The target was a response regulator from Telluribacter.

Target sequence: MINQILYVDDDSTAQSLFNLVNKKAAFAKEVLFATSGQQVLDFYEQLLLKLPAISPLYPELLFIDLVMPIMDGWELLDTWVSKYLPAFPATQVIIISSSINPADRAKVAHYPCVLDFISKPATVPLLNEIRLKVQKS

Starting minibinder sequence: MIEKLAKLALKILKTKDEKEREKLLKEFAKEWAKSLGGDEKKVMDVYEKILKFLKKKMKISEKEERHIYYFTYGASLIAEEMANQ

The predicted pose of the binder on its target:
């Protein structure tokens, strides 16, 4: 069972649906939402500042929407991998996009921390599939 | 039944108040439960019919198309829960 997820998407309607789908699937105990890439980076910076004195709980999954203003999902992923992944190696990434094209899918293959690449919206069957992948890892 | 669902979907798109949107989504789900139950295959069919109905009457943006699908899918999940009671 997943304890904590962080989902970043600037679309509040997509976030509201994800919350409903998560409850229906019994997927995660807690879902944290961010509306920008910077909010994700700020979240992980706060966790980093607690180390080494406190080993905080941190998200098992980070859902990243690719299309966001100012800092897109790729920029967020690159920065997060560089700055925070070494300190929080158990976080795995799910890339989520309103459209999936071959170039984006090929690019995802260069990021070992990315567990899956799915289309919006996340549905109950998609979350059940992701749960199985997390359990096997 | 599609006309009623399409009118509800349009109201949900236009509403900025979260409490009113939740109320409208429950109303959408009640109409769904009466007519269709909660089959995932029916979600895509209903979405396409709603979208076709609305596009005949007005211009719908790509973002609004995605949101109509989100509301339709969300309503189907709520309707399934209603049917299981």

Every structure and outcome here was computed rather than measured, with effects on binding inferred from the interfaces of predicted complexes.

## Trial 1: Y73D

We began with Y73D in the binder, and as far as binding the target went, it was predicted to be highly detrimental. The comparison was with the parent, meaning the best design so far, which at this point was the starting sequence.

In the parent, Tyr73 sat on the binder's fourth helix. It lay against the target's Leu17, Val21 and Thr123 and made a hydrogen bond to the backbone of the target's Val124. With aspartate there, the binder could not be placed on the target with confidence. Aspartate is much shorter than tyrosine and carries a charge, so it probably could neither cover this largely nonpolar patch nor reach the backbone. The mutation was dropped.

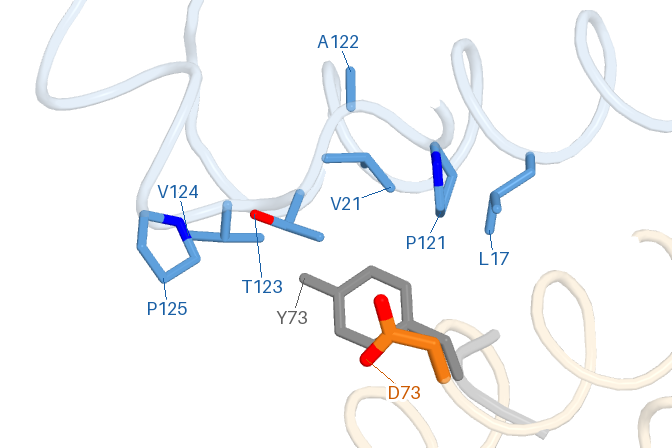
Y73D laid onto the parent's pose, with the old side chain in gray, the new one in orange, and target residues including Leu17, Val21, Thr123 and Val124 in blue. In every panel, a dashed line is a polar contact in that particular model; some don't hold up in repeat predictions, and the text doesn't count them.

## Trial 2: E40V/E80W

With E40V/E80W, the modelled complex was likely looser than with the parent. The binder's Glu40, on helix 3, had no consistent contact with the target, and neither did the valine that replaced it. Glu80, on helix 4, had formed a salt bridge with the target's Lys24, whereas tryptophan found no lasting partner.

Losing that charge pair was the simplest explanation. But the two mutations came together, so an effect of Val40 on the binder's own fold could not be excluded. Neither was kept.

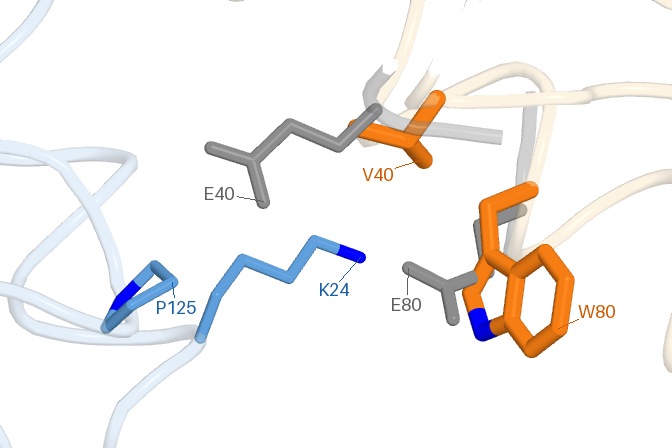
E40V/E80W, shown with the target's Lys24 and Pro125.

## Trial 3: E40L/Y73H

In our computational screen, E40L/Y73H was predicted to weaken binding greatly. No reliable bound arrangement emerged, so we had only the parent's contacts to reason from.

There, the binder's Glu40 had no steady role at the interface, while Tyr73 both covered the patch around the target's Val21 and bonded to the target's backbone. Histidine is aromatic, but it is smaller and more polar than tyrosine and may have been unable to do both jobs. Suspicion therefore fell on position 73, although this trial did not separate the mutations. The parent stayed.

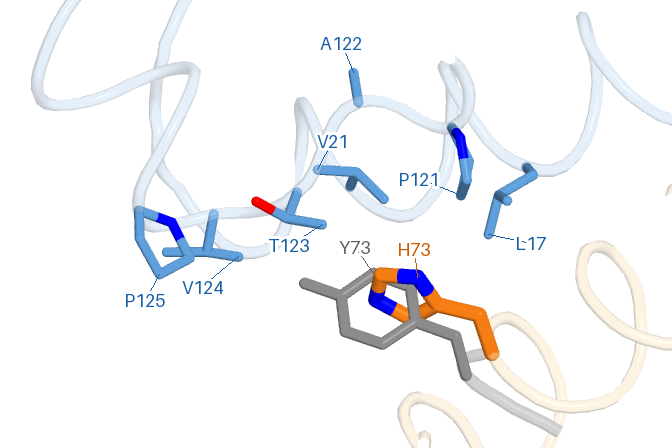
Y73H, with target residues including Leu17, Val21, Thr123 and Val124.

## Trial 4: Y70R

For binding to the target, Y70R was computed to be strongly detrimental. The binder's Tyr70, about one helical turn from Tyr73, had nestled among the target's Thr13, Ala14, Leu17 and Pro121, spanning a helix and a loop. The arginine variant gave no trustworthy model of the complex.

All of those target residues are uncharged. A flat, rigid ring presumably suited them better than a flexible chain whose positive charge is costly to take out of water. Tyr70 was retained.

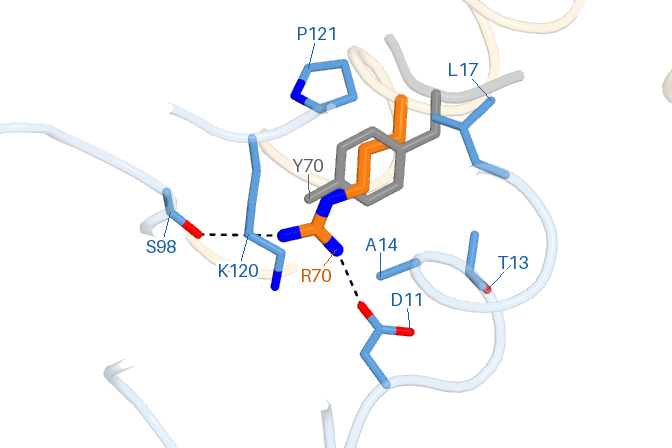
Y70R, with target residues including Thr13, Ala14, Leu17 and Pro121.

## Trial 5: H67Y/Y70L

The binder bearing H67Y/Y70L was expected to form a far looser complex than the parent did. His67, on the binder's helix 4, had hydrogen-bonded to the target's Asp11 and rested against both Asp11 and Thr13. Tyrosine kept only the packing with Asp11. At binder position 70, leucine still reached the target's Ala14, Leu17 and Pro121, but no longer Thr13.

The whole binder also shifted. Its Glu18 gained a hydrogen bond to the target's Ser12, and its Arg66 and Tyr73 met the target's Ser99 and Pro121, respectively. Meanwhile, its Phe71 came away from the target's Thr13, and its Tyr73 from Leu17. The new contacts apparently did not make up for the old ones, though we could not assign the damage to either mutation alone. Both were discarded.

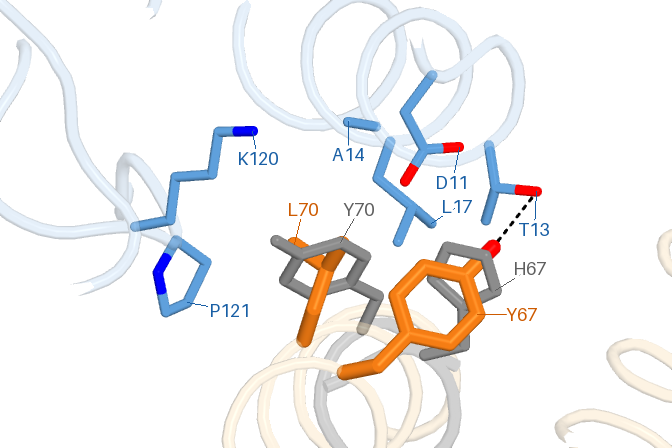
H67Y/Y70L, with target residues including Asp11, Thr13, Ala14, Leu17 and Pro121.

## Trial 6: R66Q

Our screen predicted that R66Q would strengthen binding. Arg66, on the binder's helix 4, had leaned on Ser98 in a target loop, and glutamine only grazed that residue, so the local contact hardly explained the gain.

The interesting change came a turn away, where the binder's Lys63 formed a new salt bridge with the target's Asp11. Removing a bulky, positively charged neighbor may have let the lysine settle beside the aspartate. R66Q was carried forward, and this design became the parent.

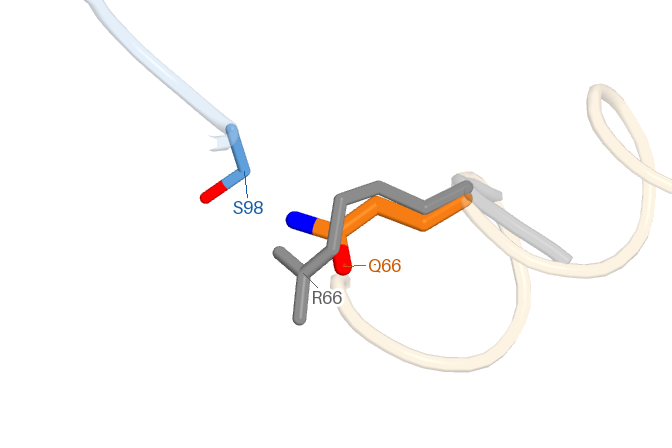
R66Q, shown with the target's Ser98.

## Trial 7: Y70Q/F71S

In terms of predicted binding, Y70Q/F71S was severely detrimental. In the parent, the binder's Tyr70 lay between the target's Pro121 and the helix carrying Thr13, Ala14 and Leu17, while its neighbor Phe71 also rested on Thr13. With both rings replaced by smaller polar side chains, the binder found no convincing position on the target.

The loss of so much packing surface was a plausible cause, but each mutation's share remained unknown. We stayed with the R66Q parent.

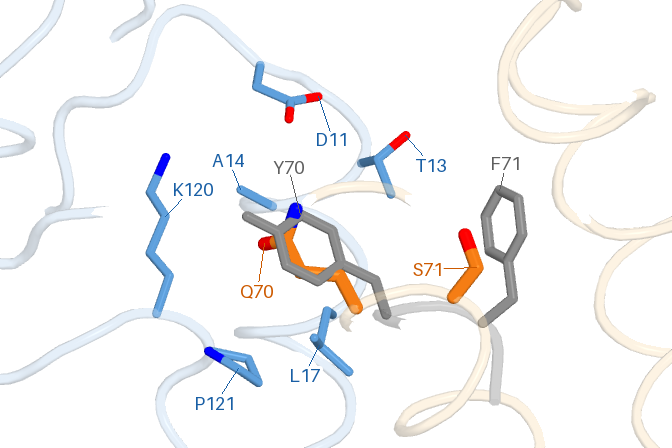
Y70Q/F71S, with target residues including Thr13, Ala14, Leu17 and Pro121.

## Trial 8: I60L/H67K

The computed complex with I60L/H67K was likely much looser than the parent's. Position 60 lay in a binder loop, where neither isoleucine nor leucine engaged the target consistently. At binder position 67, lysine preserved the contact with the target's Thr13 but lost the histidine's hydrogen bond and packing with Asp11. The salt bridge from the binder's Lys63 to Asp11 disappeared too.

You might have expected a lysine to do well near an aspartate, yet no such pair formed. This suggested that the site depended on histidine's shape and hydrogen-bond geometry more than on positive charge, although I60L could also have contributed. Neither mutation went forward.

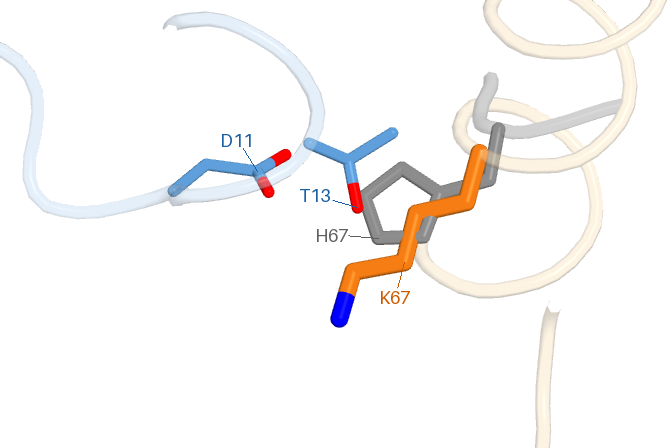
H67K, shown with the target's Asp11 and Thr13.

## Trial 9: Y70F

In the screen, Y70F was predicted to weaken binding. Phenylalanine at this binder position kept the tyrosine's contacts with the target's Thr13, Ala14, Leu17 and Pro121, and even added Lys120, so the contacts did not account for the decline.

The only chemical difference was the hydroxyl group. It may have suited the polar rim of this site, although no hydrogen bond from it was identified. Keeping the ring seemed to limit the damage compared with arginine, but the parent kept its tyrosine.

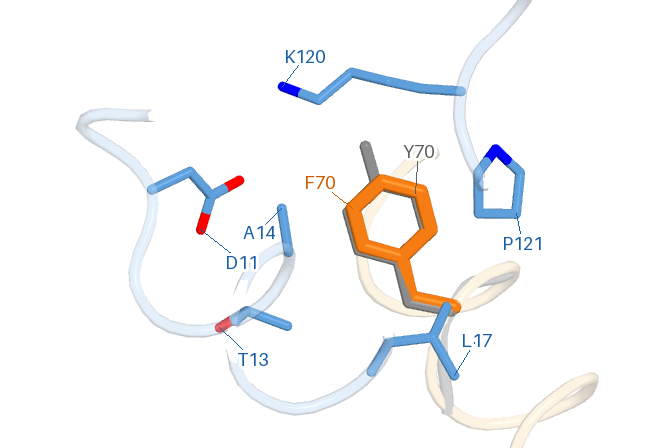
Y70F, with target residues including Thr13, Ala14, Leu17, Lys120 and Pro121.

## Trial 10: L77K

As for binding the target, L77K was modelled as very detrimental. Leu77, a turn beyond Tyr73 on the binder's helix 4, sat against the target's Val21 in the parent. With lysine, the placement of the binder became uncertain.

Leucine against valine is a typical hydrophobic pairing, and lysine probably brought a charge onto a surface that could not compensate for burying it. The mutation was rejected.

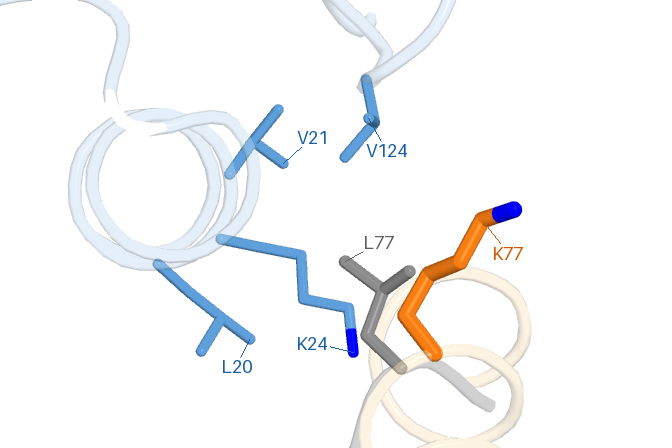
L77K laid onto the parent's pose, with the target's Leu20, Val21, Lys24 and Val124.

## Trial 11: F71L/L77K

With F71L/L77K, the complex was predicted to be far looser than with the parent. The binder's Phe71 had touched the target's Thr13, and its Leu77 the target's Val21, but the variant yielded no dependable structure of the complex.

Because L77K alone had done much the same, the lysine was enough to explain this result. F71L did not rescue it, and we learned little about leucine at position 71 in its own right. The parent was unchanged.

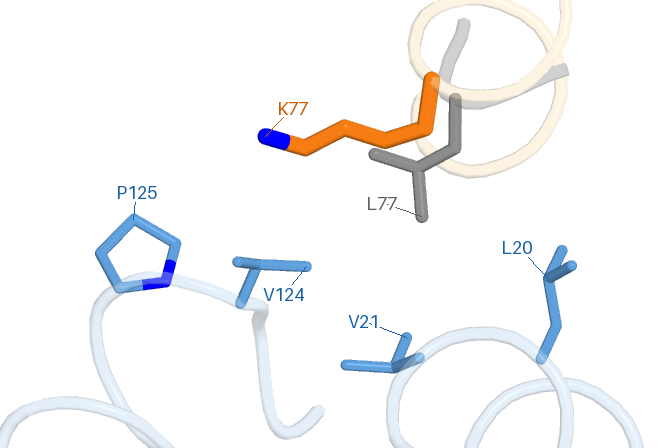
L77K from the double mutant, laid onto the parent's pose, with the target's Leu20, Val21, Val124 and Pro125.

## Trial 12: F71R/G74A

Our calculations predicted that F71R/G74A would strengthen binding. Both positions lay on the binder's helix 4. Phe71 had simply rested against the target's Thr13, whereas arginine kept that packing and added a hydrogen bond to it. Threonine offers both a methyl and a hydroxyl group, and arginine can complement them with its hydrocarbon stem and polar tip.

Ala74, like the glycine before it, only brushed the target's Leu17 and Leu20, but alanine favors helices and may have steadied this one. Either mutation, or both, could have supplied the gain. They joined R66Q in the new parent.

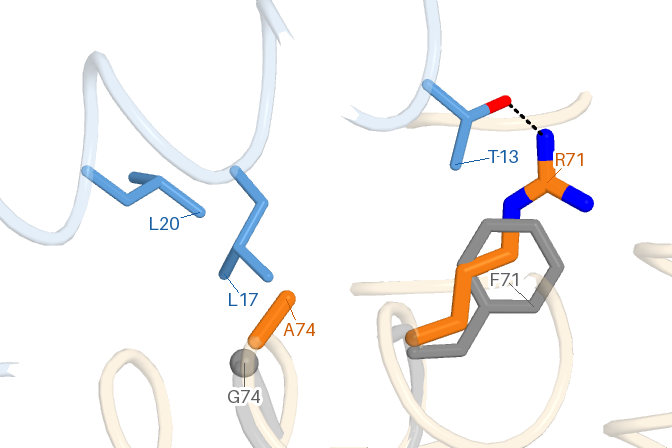
F71R/G74A, shown with the target's Thr13, Leu17 and Leu20.

## Trial 13: Y70D

Where binding was concerned, Y70D was predicted to be highly detrimental. Of the target residues that the binder's Tyr70 had covered, aspartate retained only Leu17, and it placed its negative charge close to the target's Asp11.

The binder's Lys63 also lost its salt bridge with Asp11, and its His67 lost contact with the target's Thr13. The binder's Gln66 did gain packing with the target's Ser98 and a hydrogen bond to the backbone of Lys120, but charge repulsion and the missing ring probably outweighed these. The parent stood.

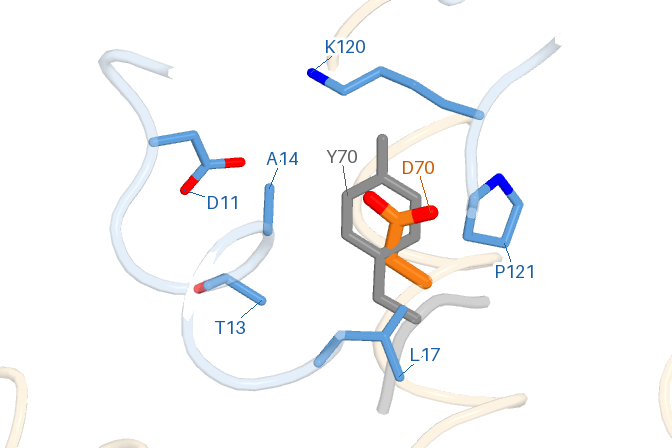
Y70D, with target residues including Asp11, Thr13, Leu17 and Lys120.

## Trial 14: Y70W

The modelled complex bearing Y70W was likely looser than the parent's. Like phenylalanine, tryptophan maintained contact with the target's Thr13, Ala14, Leu17 and Pro121 and extended to Lys120. This time, however, the binder's Tyr73 lost its contact with the target's Val21.

The larger ring may have been accommodated at the expense of the packing one turn along. Again an aromatic replacement cost less than a charged one, and again tyrosine was retained.

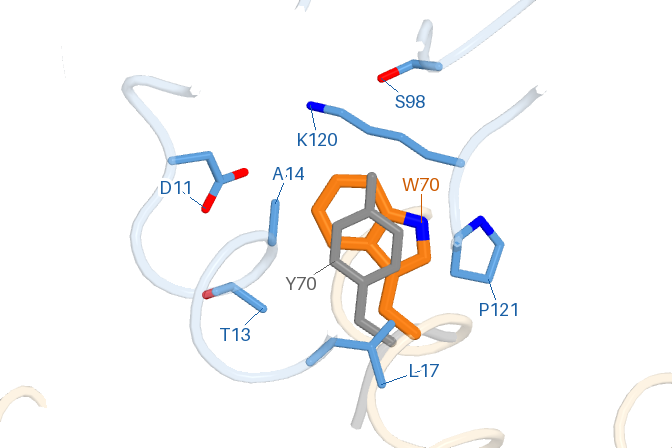
Y70W, with target residues including Thr13, Ala14, Leu17, Lys120 and Pro121.

## Trial 15: Y73H

In our screen, Y73H was predicted to weaken binding sharply. The parent's Tyr73 had still lain against the target's Leu17, Val21 and Thr123 and bonded to the Val124 backbone. With histidine, no bound position could be assigned confidently.

We had met this mutation alongside E40L, and here it proved damaging by itself. That supported the inference that the site needed tyrosine's reach and broad ring. The mutation was set aside.

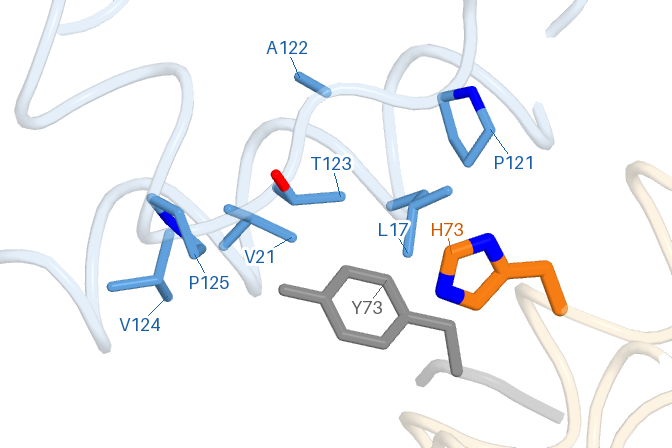
Y73H, with target residues including Leu17, Val21, Thr123 and Val124.

## Trial 16: H67S/R71F

As far as binding went, H67S/R71F was computed to be strongly detrimental. In the parent, the binder's His67 and Arg71 had hydrogen-bonded to the target's Asp11 and Thr13, respectively. Without them, no well-defined complex was obtained.

Phenylalanine at position 71 had been tolerated in earlier parents, which pointed toward the short serine as the larger problem. Those parents had carried Gly74, however, and H67S was never tried alone. Neither mutation was adopted.

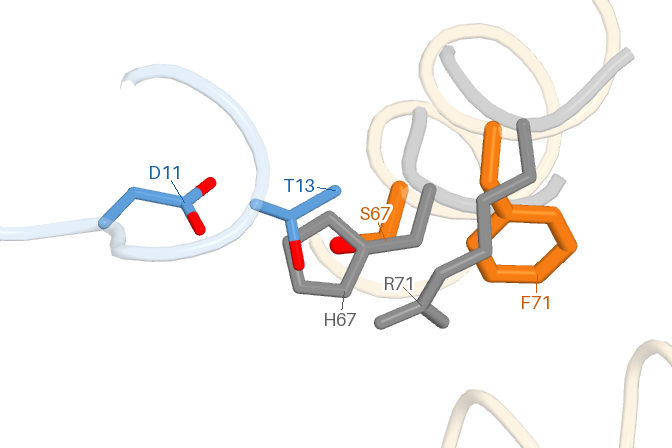
H67S/R71F, shown with the target's Asp11 and Thr13.

## The final design and what the predictions favored

The best design overall came from trial 12 and carried R66Q/F71R/G74A. It was predicted to bind better than the starting design, and its interface was modelled with confidence.

Final sequence: MIEKLAKLALKILKTKDEKEREKLLKEFAKEWAKSLGGDEKKVMDVYEKILKFLKKKMKISEKEEQHIYYRTYAASLIAEEMANQ

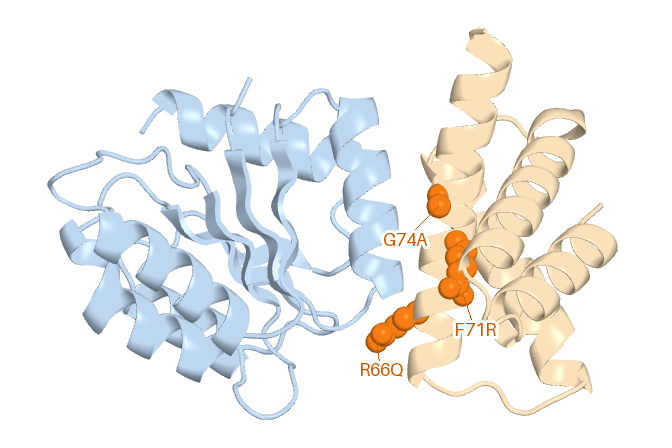
The whole final complex, with the target in pale blue, the binder in pale orange, and the R66Q/F71R/G74A side chains as orange spheres.

So what did this target want from a binder? The predictions favored an interface carried by helix 4, with tyrosines at positions 70 and 73. Tyr70 spanned the target's Thr13, Ala14, Leu17 and Pro121, while Tyr73 combined nonpolar packing with a hydrogen bond to the target's Val124 backbone. Beside them, the models favored a hydrophobic Leu77 against the target's Leu20 and Val21. The binder's Tyr69 and Ile78 added packing on the target's Pro121 and Leu20, respectively, but were never varied.

Around that core, the predictions favored well-placed polar partners: the binder's His67 and Lys63 for the target's Asp11, its Arg71 for Thr13, and its Glu80 for Lys24. Glutamine was preferred to arginine at binder position 66, and Ala74 accompanied the gain seen with Arg71. The evidence for positions 67, 71, 74 and 80 came only from paired mutations and was therefore less certain.

Above all, the predictions argued against putting a charge at binder position 70, 73 or 77, or histidine at 73. They also disfavored designs that gave up the contacts with the target's Asp11 or Lys24, and even the other aromatic rings tried at binder position 70 fell short of tyrosine.